# Tuning an antibody against a DUF2007 protein

The target was a DUF2007 domain-containing protein from Sunxiuqinia, possibly just one domain of it. The binding site lay across helices near both ends of its sequence, along with a short stretch of strand.

Target sequence: MVIFSGKPIDAEMINQLLNDQGIVTLISNKLMGSIAPWQVSAGGFEPVEVIINKEDQQKARELIAAFHEAE

Starting antibody Fv: VH: QVQLVQSGAEVKKPGSSVKVSCKASGGNSIFLSISWVRQAPGQGLEYLGYIIAVFNEINYNEKFKGRVTITADKSTSTAYMELSSLRSEDTAVYYCARMHMEFSENVWRLDVWGQGTMVTVSS VL: DVVMTQSPLSLPVTLGQPASISCRSSQSLVLSNGNSYVNWFQQRPGQSPRRLIYKVSERYSGVPDRFSGSGSGTDFTLKISRVEAEDVGVYYCMQARGNTATFGQGTKLEIK

Folding the sequences together gives this model.
């Protein structure tokens, strides 16, 4: 399941946070396959997805929320 | 500290739509979490819905289902609430408030409130 | 749907005297962890609501200690030990869980 979608720098931060707590992640970068002008149109551009196992969803949400509260 | 600044007052005709913005300063924009609440003149507070931007999680009060749309722009740390098919009963001050969710119990609270946006619906 | 019912709706108080505002829920708010989650807000005339208390009894930073919250289950109370002129306004309780949040009707505190 996709737990986060956003800019590369933000996705890497989320990925590192989850990996530090032992959650297995996959990074999917939509830009690595091809780049078309319409893919960067207005209305939000979130090229990088952080993908986790569905079983880890609740733990991942809690970890991400706790990280935000500490900032 | 986080501050919430809302767009200015609006006067609208029945049947039209309004879109209120809520810009957060002092936080990381991907963690923007906003609840929308309104207050009709001389009345109490009424919940409309929320967004948790990091998860793209959006929920609406069932009373407003189909009329309210909540979105966020993570790049500008701005949340939006759009209310369609306006009626005179929708005349109210519309507030955004920063929410904190405790996911283990699915409970949440509000701490910082915007200044409010007066929306007047009149013919 | 959880209904939050406040009493009294109007509360005239003499300066320096205590004030007590009741909030009652239509169903128990005790969760699996044994806690209840009720929030209190203050709205001064012409202003946005302001946070006071969360999780029944926890004061936010900057909230004077004359404000205290208590209760459990269905009955919750906000107390002001000694009312000051700046305490004038409308007070709201709230519960929020999942995709719903409900506020009490408000209690208007006035100086007598």
């Amino acid at each position: 399941m996709v737990i986060f979608s956003g800019k590369p720098i933000d996705a890497e931060m989320i990925n590192q946070l989850l990996n530090d707590q032992g959650i297995v992640t996959l990074i999917s970068n939509k830009l690595m396959g091809s780049i078309a002008p319409w893919q960067v149109s207005a209305g939000g551009f979130e090229p990088v997805e952080v993908i986790i196992n569905k079983e880890d969803q609740q733990k991942a949400r809690e970890l991400i929320a706790a990280f935000h509260e500490a900032e | 500290q986080v501050q919430l600044v809302q767009s200015g007052a609006e006067v609208k005709k029945p049947g039209s739509s309004v879109k209120v913005s809520c810009k957060a300063s002092g936080g990381n924009s991907i963690f923007l979490s906003i609840s929308w609440v309104r207050q009709a003149p001389g009345q109490g507070l009424e919940y409309l819905g929320y967004i948790i931007a990091v998860f793209n999680e959006i929920n609406y009060n069932e009373k407003f289902k189909g009329r309210v749309t909540i979105t966020a722009d993570k790049s500008t740390s701005t949340a939006y609430m759009e209310l369609s098919s306006l009626r005179s009963e929708d005349t109210a001050v519309y507030y955004c408030a920063r929410m904190h969710m405790e996911f283990s119990e699915n409970v949440w609270r509000l701490d910082v409130w915007g200044q409010g946006t007066m929306v007047t619906v009149s013919s | 749907d959880v209904v939050m019912t406040q009493s009294p709706l109007s509360l005239p108080v003499t300066l320096g005297q205590p004030a007590s505002i009741s909030c009652r829920s239509s169903q128990s708010l005790v969760l699996s962890n044994g806690n209840s989650y009720v929030n209190w807000f203050q709205q001064r005339p012409g202003q946005s609501p302001r946070r006071l208390i969360y999780k029944v009894s926890e004061r936010y930073s900057g909230v004077p200690d004359r404000f205290s919250g208590s209760g459990s289950g269905t009955d919750f109370t906000l107390k002001i030990s000694r009312v000051e002129a700046e305490d004038v306004g409308v007070y709201y309780c709230m519960q929020a869980r999942g995709n719903t949040a409900t506020f009490g009707q408000g209690t208007k505190l006035e100086i007598k």

The prefixes H: and L: mark the antibody's heavy and light chains, and target residues have no prefix. Numbering is sequential along each chain. All structures and binding effects were computed with a model, not measured. Each variant was built on and compared with the best design so far, the incumbent.

## H:F103Y

In CDR-H3, H:F103 rested against R61 and A65 and made a backbone hydrogen bond to Q58. With tyrosine there, predicted binding was about unchanged, and the starting design stayed.

Tyrosine kept R61 and A65 but lost the Q58 bond. Elsewhere, H:F31 and H:H100 gained contacts, while H:K74 lost its hydrogen bond to the S5 backbone. Gains and losses may have cancelled.

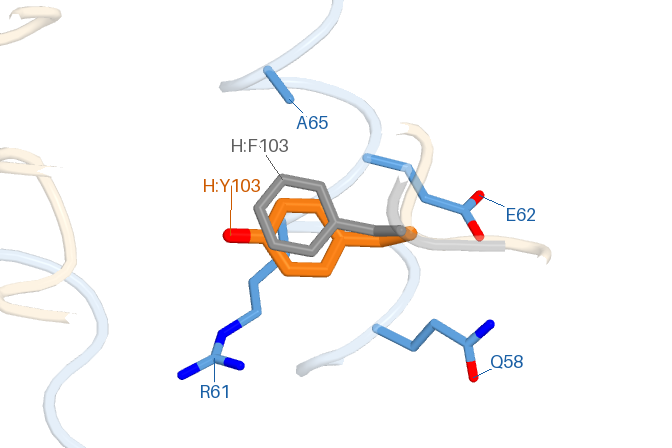
H:F103Y, with the old side chain in gray, the new one in orange, and target residues Q58, R61, E62 and A65 in blue. Throughout, dashed lines are the polar contacts of just the one model drawn; the text counts only contacts that most of the models share.

## H:S104T

The neighboring H:S104 only grazed Q58 and E62. Per the model, threonine moved binding neither clearly up nor down, and it was not kept.

It formed a hydrogen bond to E62, perhaps worth little more than the bonds to water it replaced.

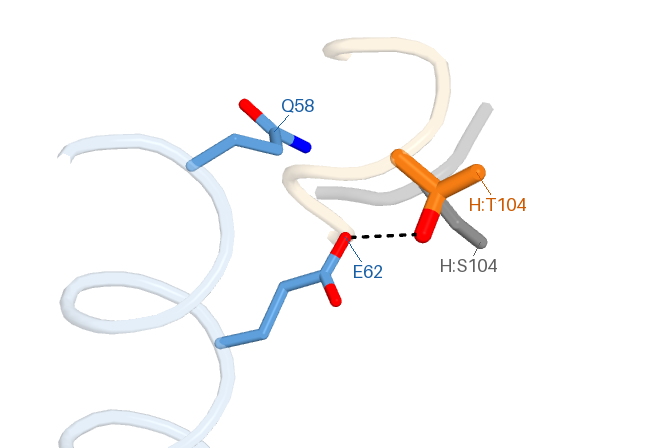
H:S104T beside target residues Q58 and E62.

## H:I30D

H:I30, in CDR-H1, leaned on F4 and D10. The aspartate variant was predicted to be a poorer binder than the incumbent and was dropped.

The model could not place it reliably. Aspartate removed a hydrophobic partner for F4 and brought negative charge near D10, both plausible costs.

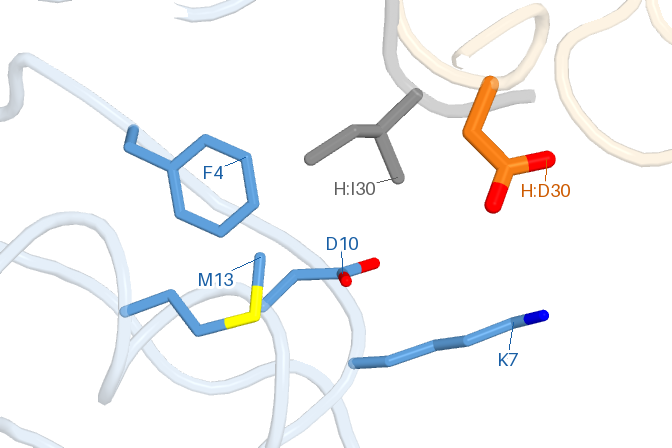
H:I30D with target residues F4, K7, D10 and M13.

## H:H100F

H:H100, in CDR-H3, had no consistent contact with the target. When phenylalanine was introduced, the computed verdict was improvement, and this variant became the incumbent.

The new ring lay against H68 and E69. H:F31 also reached E71, and H:R109 formed a salt bridge with E69. The larger, less polar ring probably covered this end of the helix better and helped its neighbors settle.

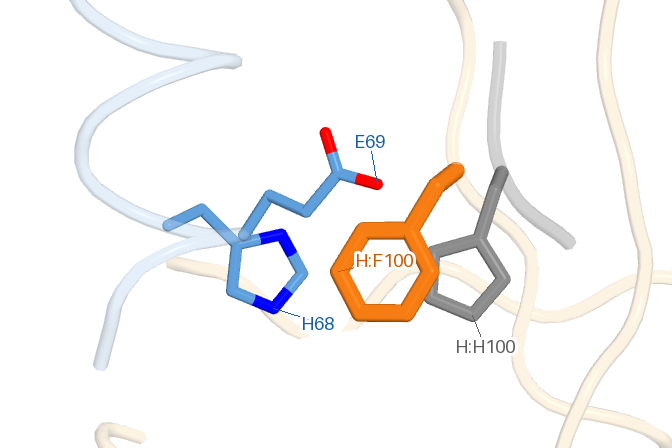
H:H100F beside target residues H68 and E69.

## H:F55Q and H:F103Y

H:F55, in CDR-H2, sat against I3, R61 and I64, while H:F103 met Q58, R61 and A65. The form carrying glutamine and tyrosine was predicted to grip far less tightly and was discarded.

No dependable pose emerged. Since H:F103Y alone had been neutral earlier, suspicion fell on glutamine, a poor substitute for a ring between two isoleucines.

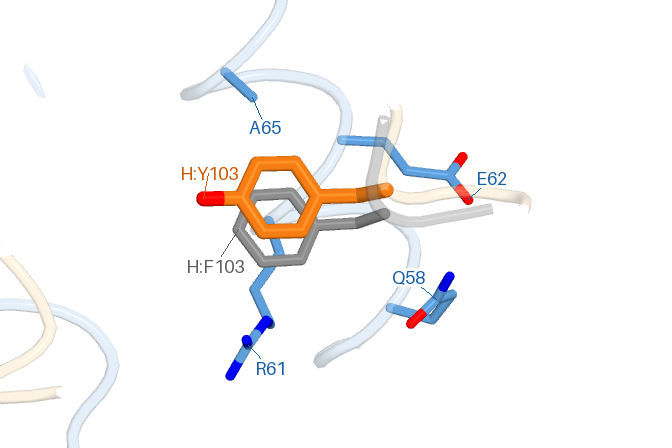
H:F103Y near target residues Q58, R61, E62 and A65, with the variant laid onto the earlier design's pose.

## H:E57Y

H:E57, in CDR-H2, formed a salt bridge with R61. For tyrosine, the model's call was greatly weakened binding, so the incumbent stood.

The variant's placement was uncertain. Tyrosine could not supply the charge that paired with R61, and its bulk may have been hard to accommodate.

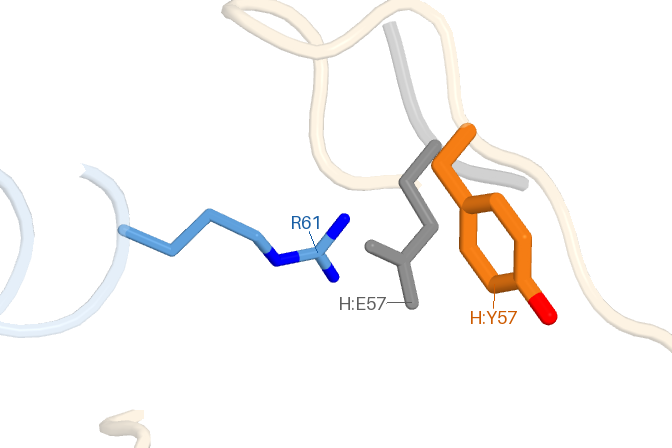
H:E57Y near target residue R61, with the variant laid onto the earlier design's pose.

## H:I30L

In the incumbent, H:I30 touched F4, D10 and M13. After the change to leucine, modelled binding moved downward, and isoleucine stayed.

There was no trustworthy pose to inspect. Leucine is just as large and similarly hydrophobic, so the losses with both leucine and aspartate suggested that isoleucine's shape, branched close to the backbone, mattered.

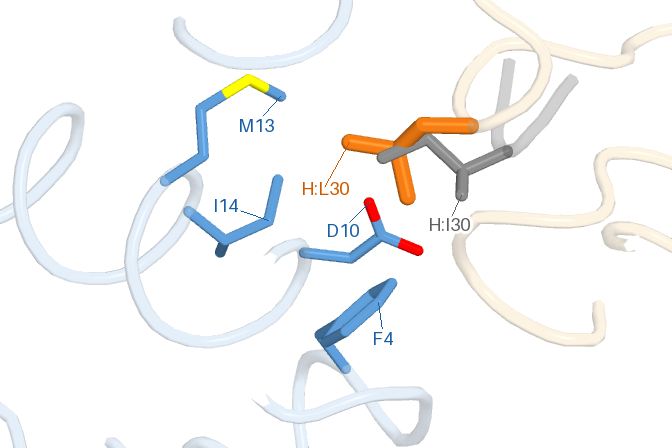
H:I30L with target residues F4, D10, M13 and I14.

## H:V54I and H:E102D

H:V54, in CDR-H2, contacted F4 and I64, whereas H:E102, in CDR-H3, had no stable partner on the target. With isoleucine and aspartate, the variant was predicted to be a better binder, and both changes were carried forward.

H:I54 touched only F4, and H:D102 still had no lasting contact. The H:K74 salt bridge with E46 disappeared, as did a backbone hydrogen bond from H:S104 to E62. These contacts did not explain the gain, and neither change could be credited alone.

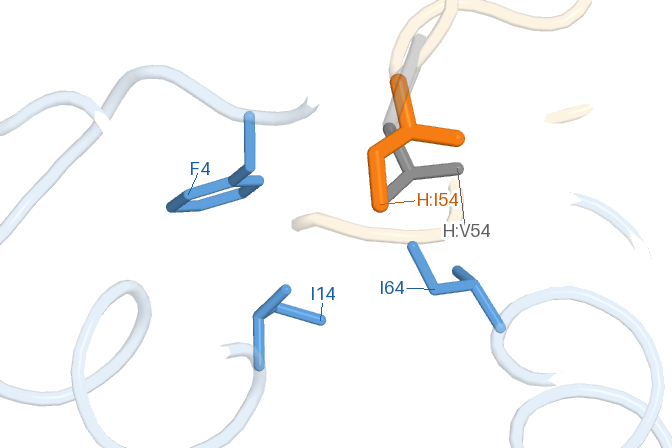
H:V54I with target residues F4, I14 and I64.

## H:I30N and H:F55E

H:I30 lay against F4, D10 and M13, and H:F55 against I3, R61 and I64. With asparagine and glutamate introduced, the computed verdict was severe impairment, and neither was kept.

The model found no convincing arrangement. Making both side chains polar probably removed much of the hydrophobic contact around the target's strand.

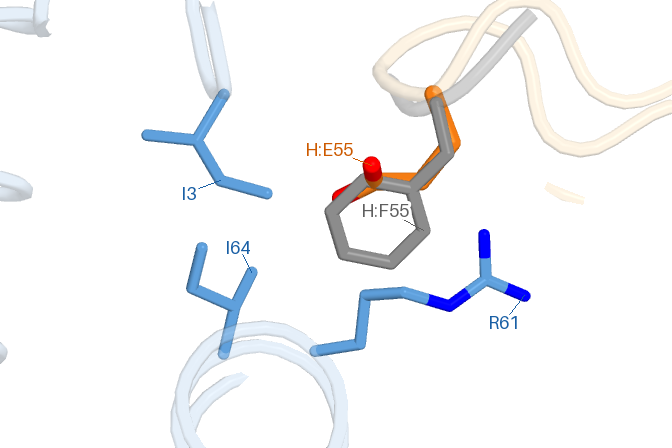
H:F55E near target residues I3, R61 and I64, with the variant laid onto the earlier design's pose.

## H:N28R and H:F103Y

H:N28, in CDR-H1, merely brushed D10, M13 and E71, while H:F103 still met Q58, R61 and A65. The form with arginine and tyrosine was predicted to grip more tightly and became the incumbent.

H:R28 stretched along M13 and E71, forming a salt bridge with the latter. H:Y103 kept R61 and A65 but again lost the Q58 bond. Arginine's reach and charge offered a plausible explanation, although it was never tested alone.

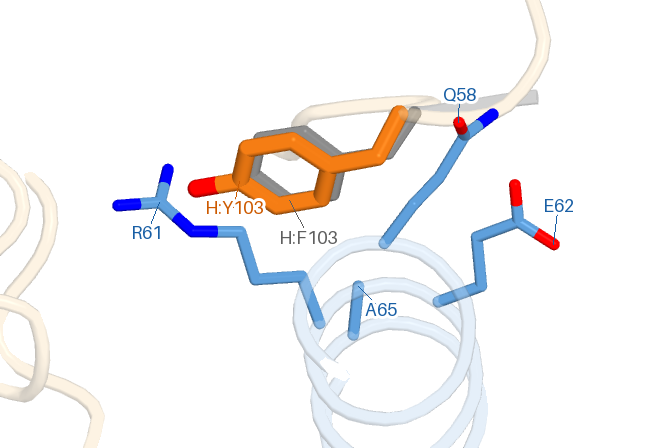
H:F103Y with target residues Q58, R61, E62 and A65.

## H:F100V

The ring of H:F100 covered H68 and E69. With valine in its place, predicted binding was much weaker, and phenylalanine stayed.

Valine retained E69 but lost H68, and a new hydrogen bond from H:R98 to H68 apparently did not compensate. Together with the earlier histidine, this suggested that the position needed both size and nonpolar character.

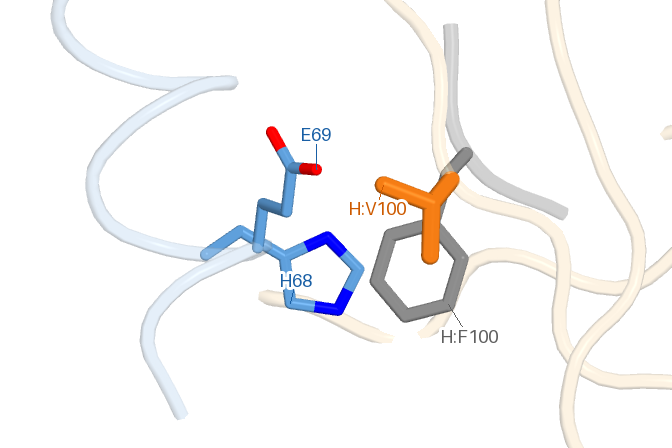
H:F100V beside target residues H68 and E69.

## H:I54P and H:Y103H

H:I54 rested on F4, and H:Y103 on R61 and A65. Per the model, binding fell steeply after the switch to proline and histidine, leaving the incumbent in place.

The new contacts could not be read reliably. Proline may have distorted CDR-H2, and the smaller histidine ring may have covered the helix less well.

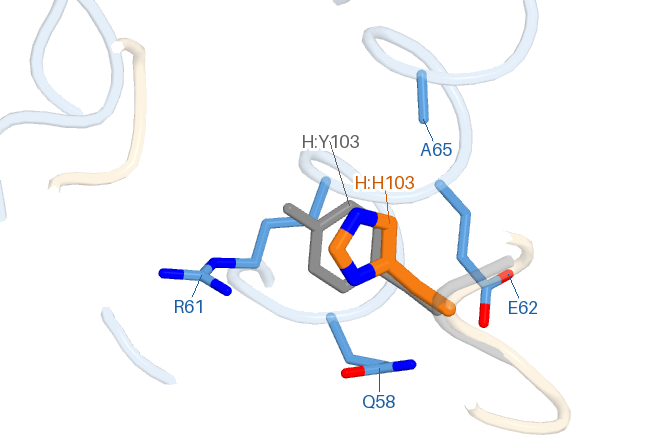
H:Y103H with target residues Q58, R61, E62 and A65.

## H:R28S and H:S104A

H:R28 touched M13 and paired with E71, while H:S104 skimmed Q58 and E62. The variant with serine and alanine was predicted to be a far poorer binder and was set aside.

Its pose was unresolved. Serine, like the original asparagine, lacked arginine's length and charge, which may explain the loss, though an effect of alanine on CDR-H3 could not be excluded.

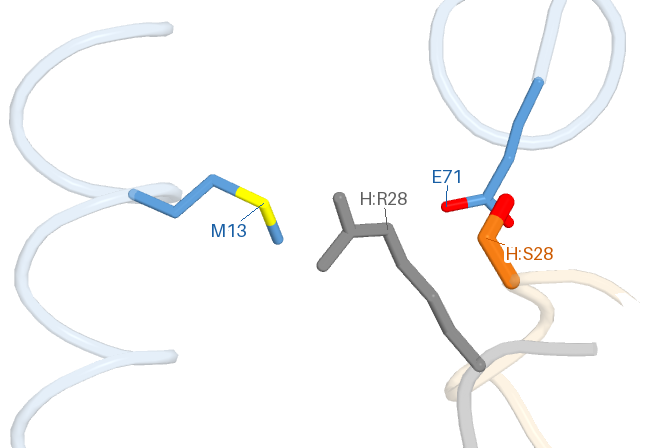
H:R28S near target residues M13 and E71, with the variant laid onto the earlier design's pose.

## H:F31Q and H:I54E

H:F31, in CDR-H1, nestled against F67, H68 and E71, and H:I54 against F4. Once glutamine and glutamate were introduced, the model's verdict was a large impairment, and the incumbent remained.

H:Q31 kept only H68, while H:E54 still touched F4. H:R28 lost both M13 and E71, although H:I30 gained I14 and H:R109 added contact with E69. Losing an aromatic ring and placing a charge against F4 were both likely costs.

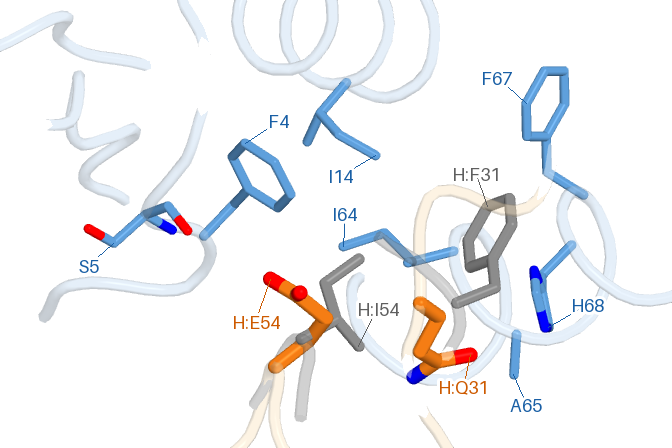
H:F31Q and H:I54E with target residues including F4, I64, F67 and H68.

## H:F31M and H:F55Y

H:F31 contacted F67, H68 and E71, and H:F55 contacted I3, R61 and I64. The form with methionine and tyrosine was predicted to hold the target far less tightly and was not adopted.

The model did not settle on a pose. Methionine lacked a flat ring, and tyrosine may have pushed a hydroxyl into nonpolar surroundings, but their effects could not be separated.

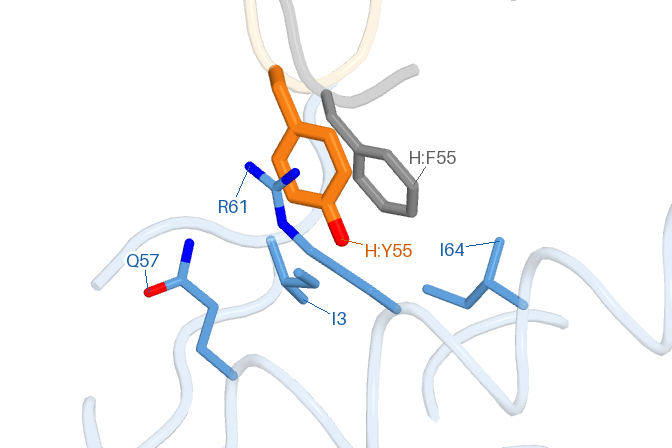
H:F55Y near target residues I3, Q57, R61 and I64, with the variant laid onto the earlier design's pose.

## The final design

The overall best design carried H:N28R, H:V54I, H:H100F, H:E102D and H:F103Y, with the light chain unchanged. Its predicted binding was far better than that of the starting design, and its modelled interface was moderately confident.

Final sequences: VH: QVQLVQSGAEVKKPGSSVKVSCKASGGRSIFLSISWVRQAPGQGLEYLGYIIAIFNEINYNEKFKGRVTITADKSTSTAYMELSSLRSEDTAVYYCARMFMDYSENVWRLDVWGQGTMVTVSS VL: DVVMTQSPLSLPVTLGQPASISCRSSQSLVLSNGNSYVNWFQQRPGQSPRRLIYKVSERYSGVPDRFSGSGSGTDFTLKISRVEAEDVGVYYCMQARGNTATFGQGTKLEIK

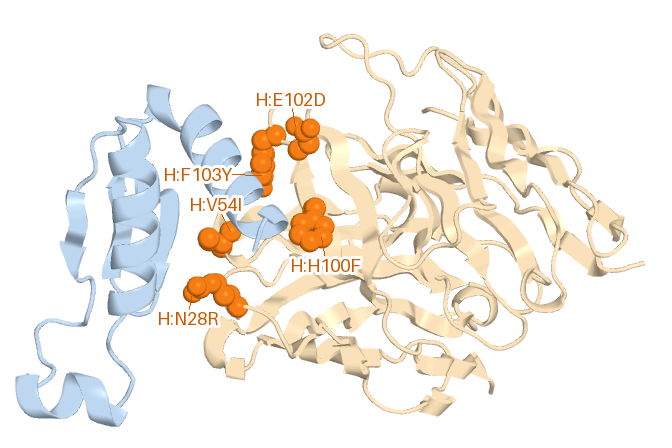
The final complex, with the target in pale blue, the binder in pale orange, and side chains that differ from the start as orange spheres.

## What this target wants from a binder

The predictions favored closely fitted hydrophobic side chains from all three heavy-chain loops. H:I30 and H:I54 met F4, H:F55 covered I3, R61 and I64, and H:F31 and H:F100 gathered around H68. At H:103, either phenylalanine or tyrosine suited R61 and A65.

They also favored complementary charges around that patch: H:E57 for R61, H:R28 for E71, and H:R109 for E69.

Single changes argued against leucine or aspartate at H:30, tyrosine at H:57, and a small side chain at H:100. Paired changes, with less certain blame, warned against polar replacements at H:31, H:54 and H:55, proline at H:54, and a shorter residue at H:28. Even conservative swaps could lower predicted binding, so shape appeared to matter alongside hydrophobicity.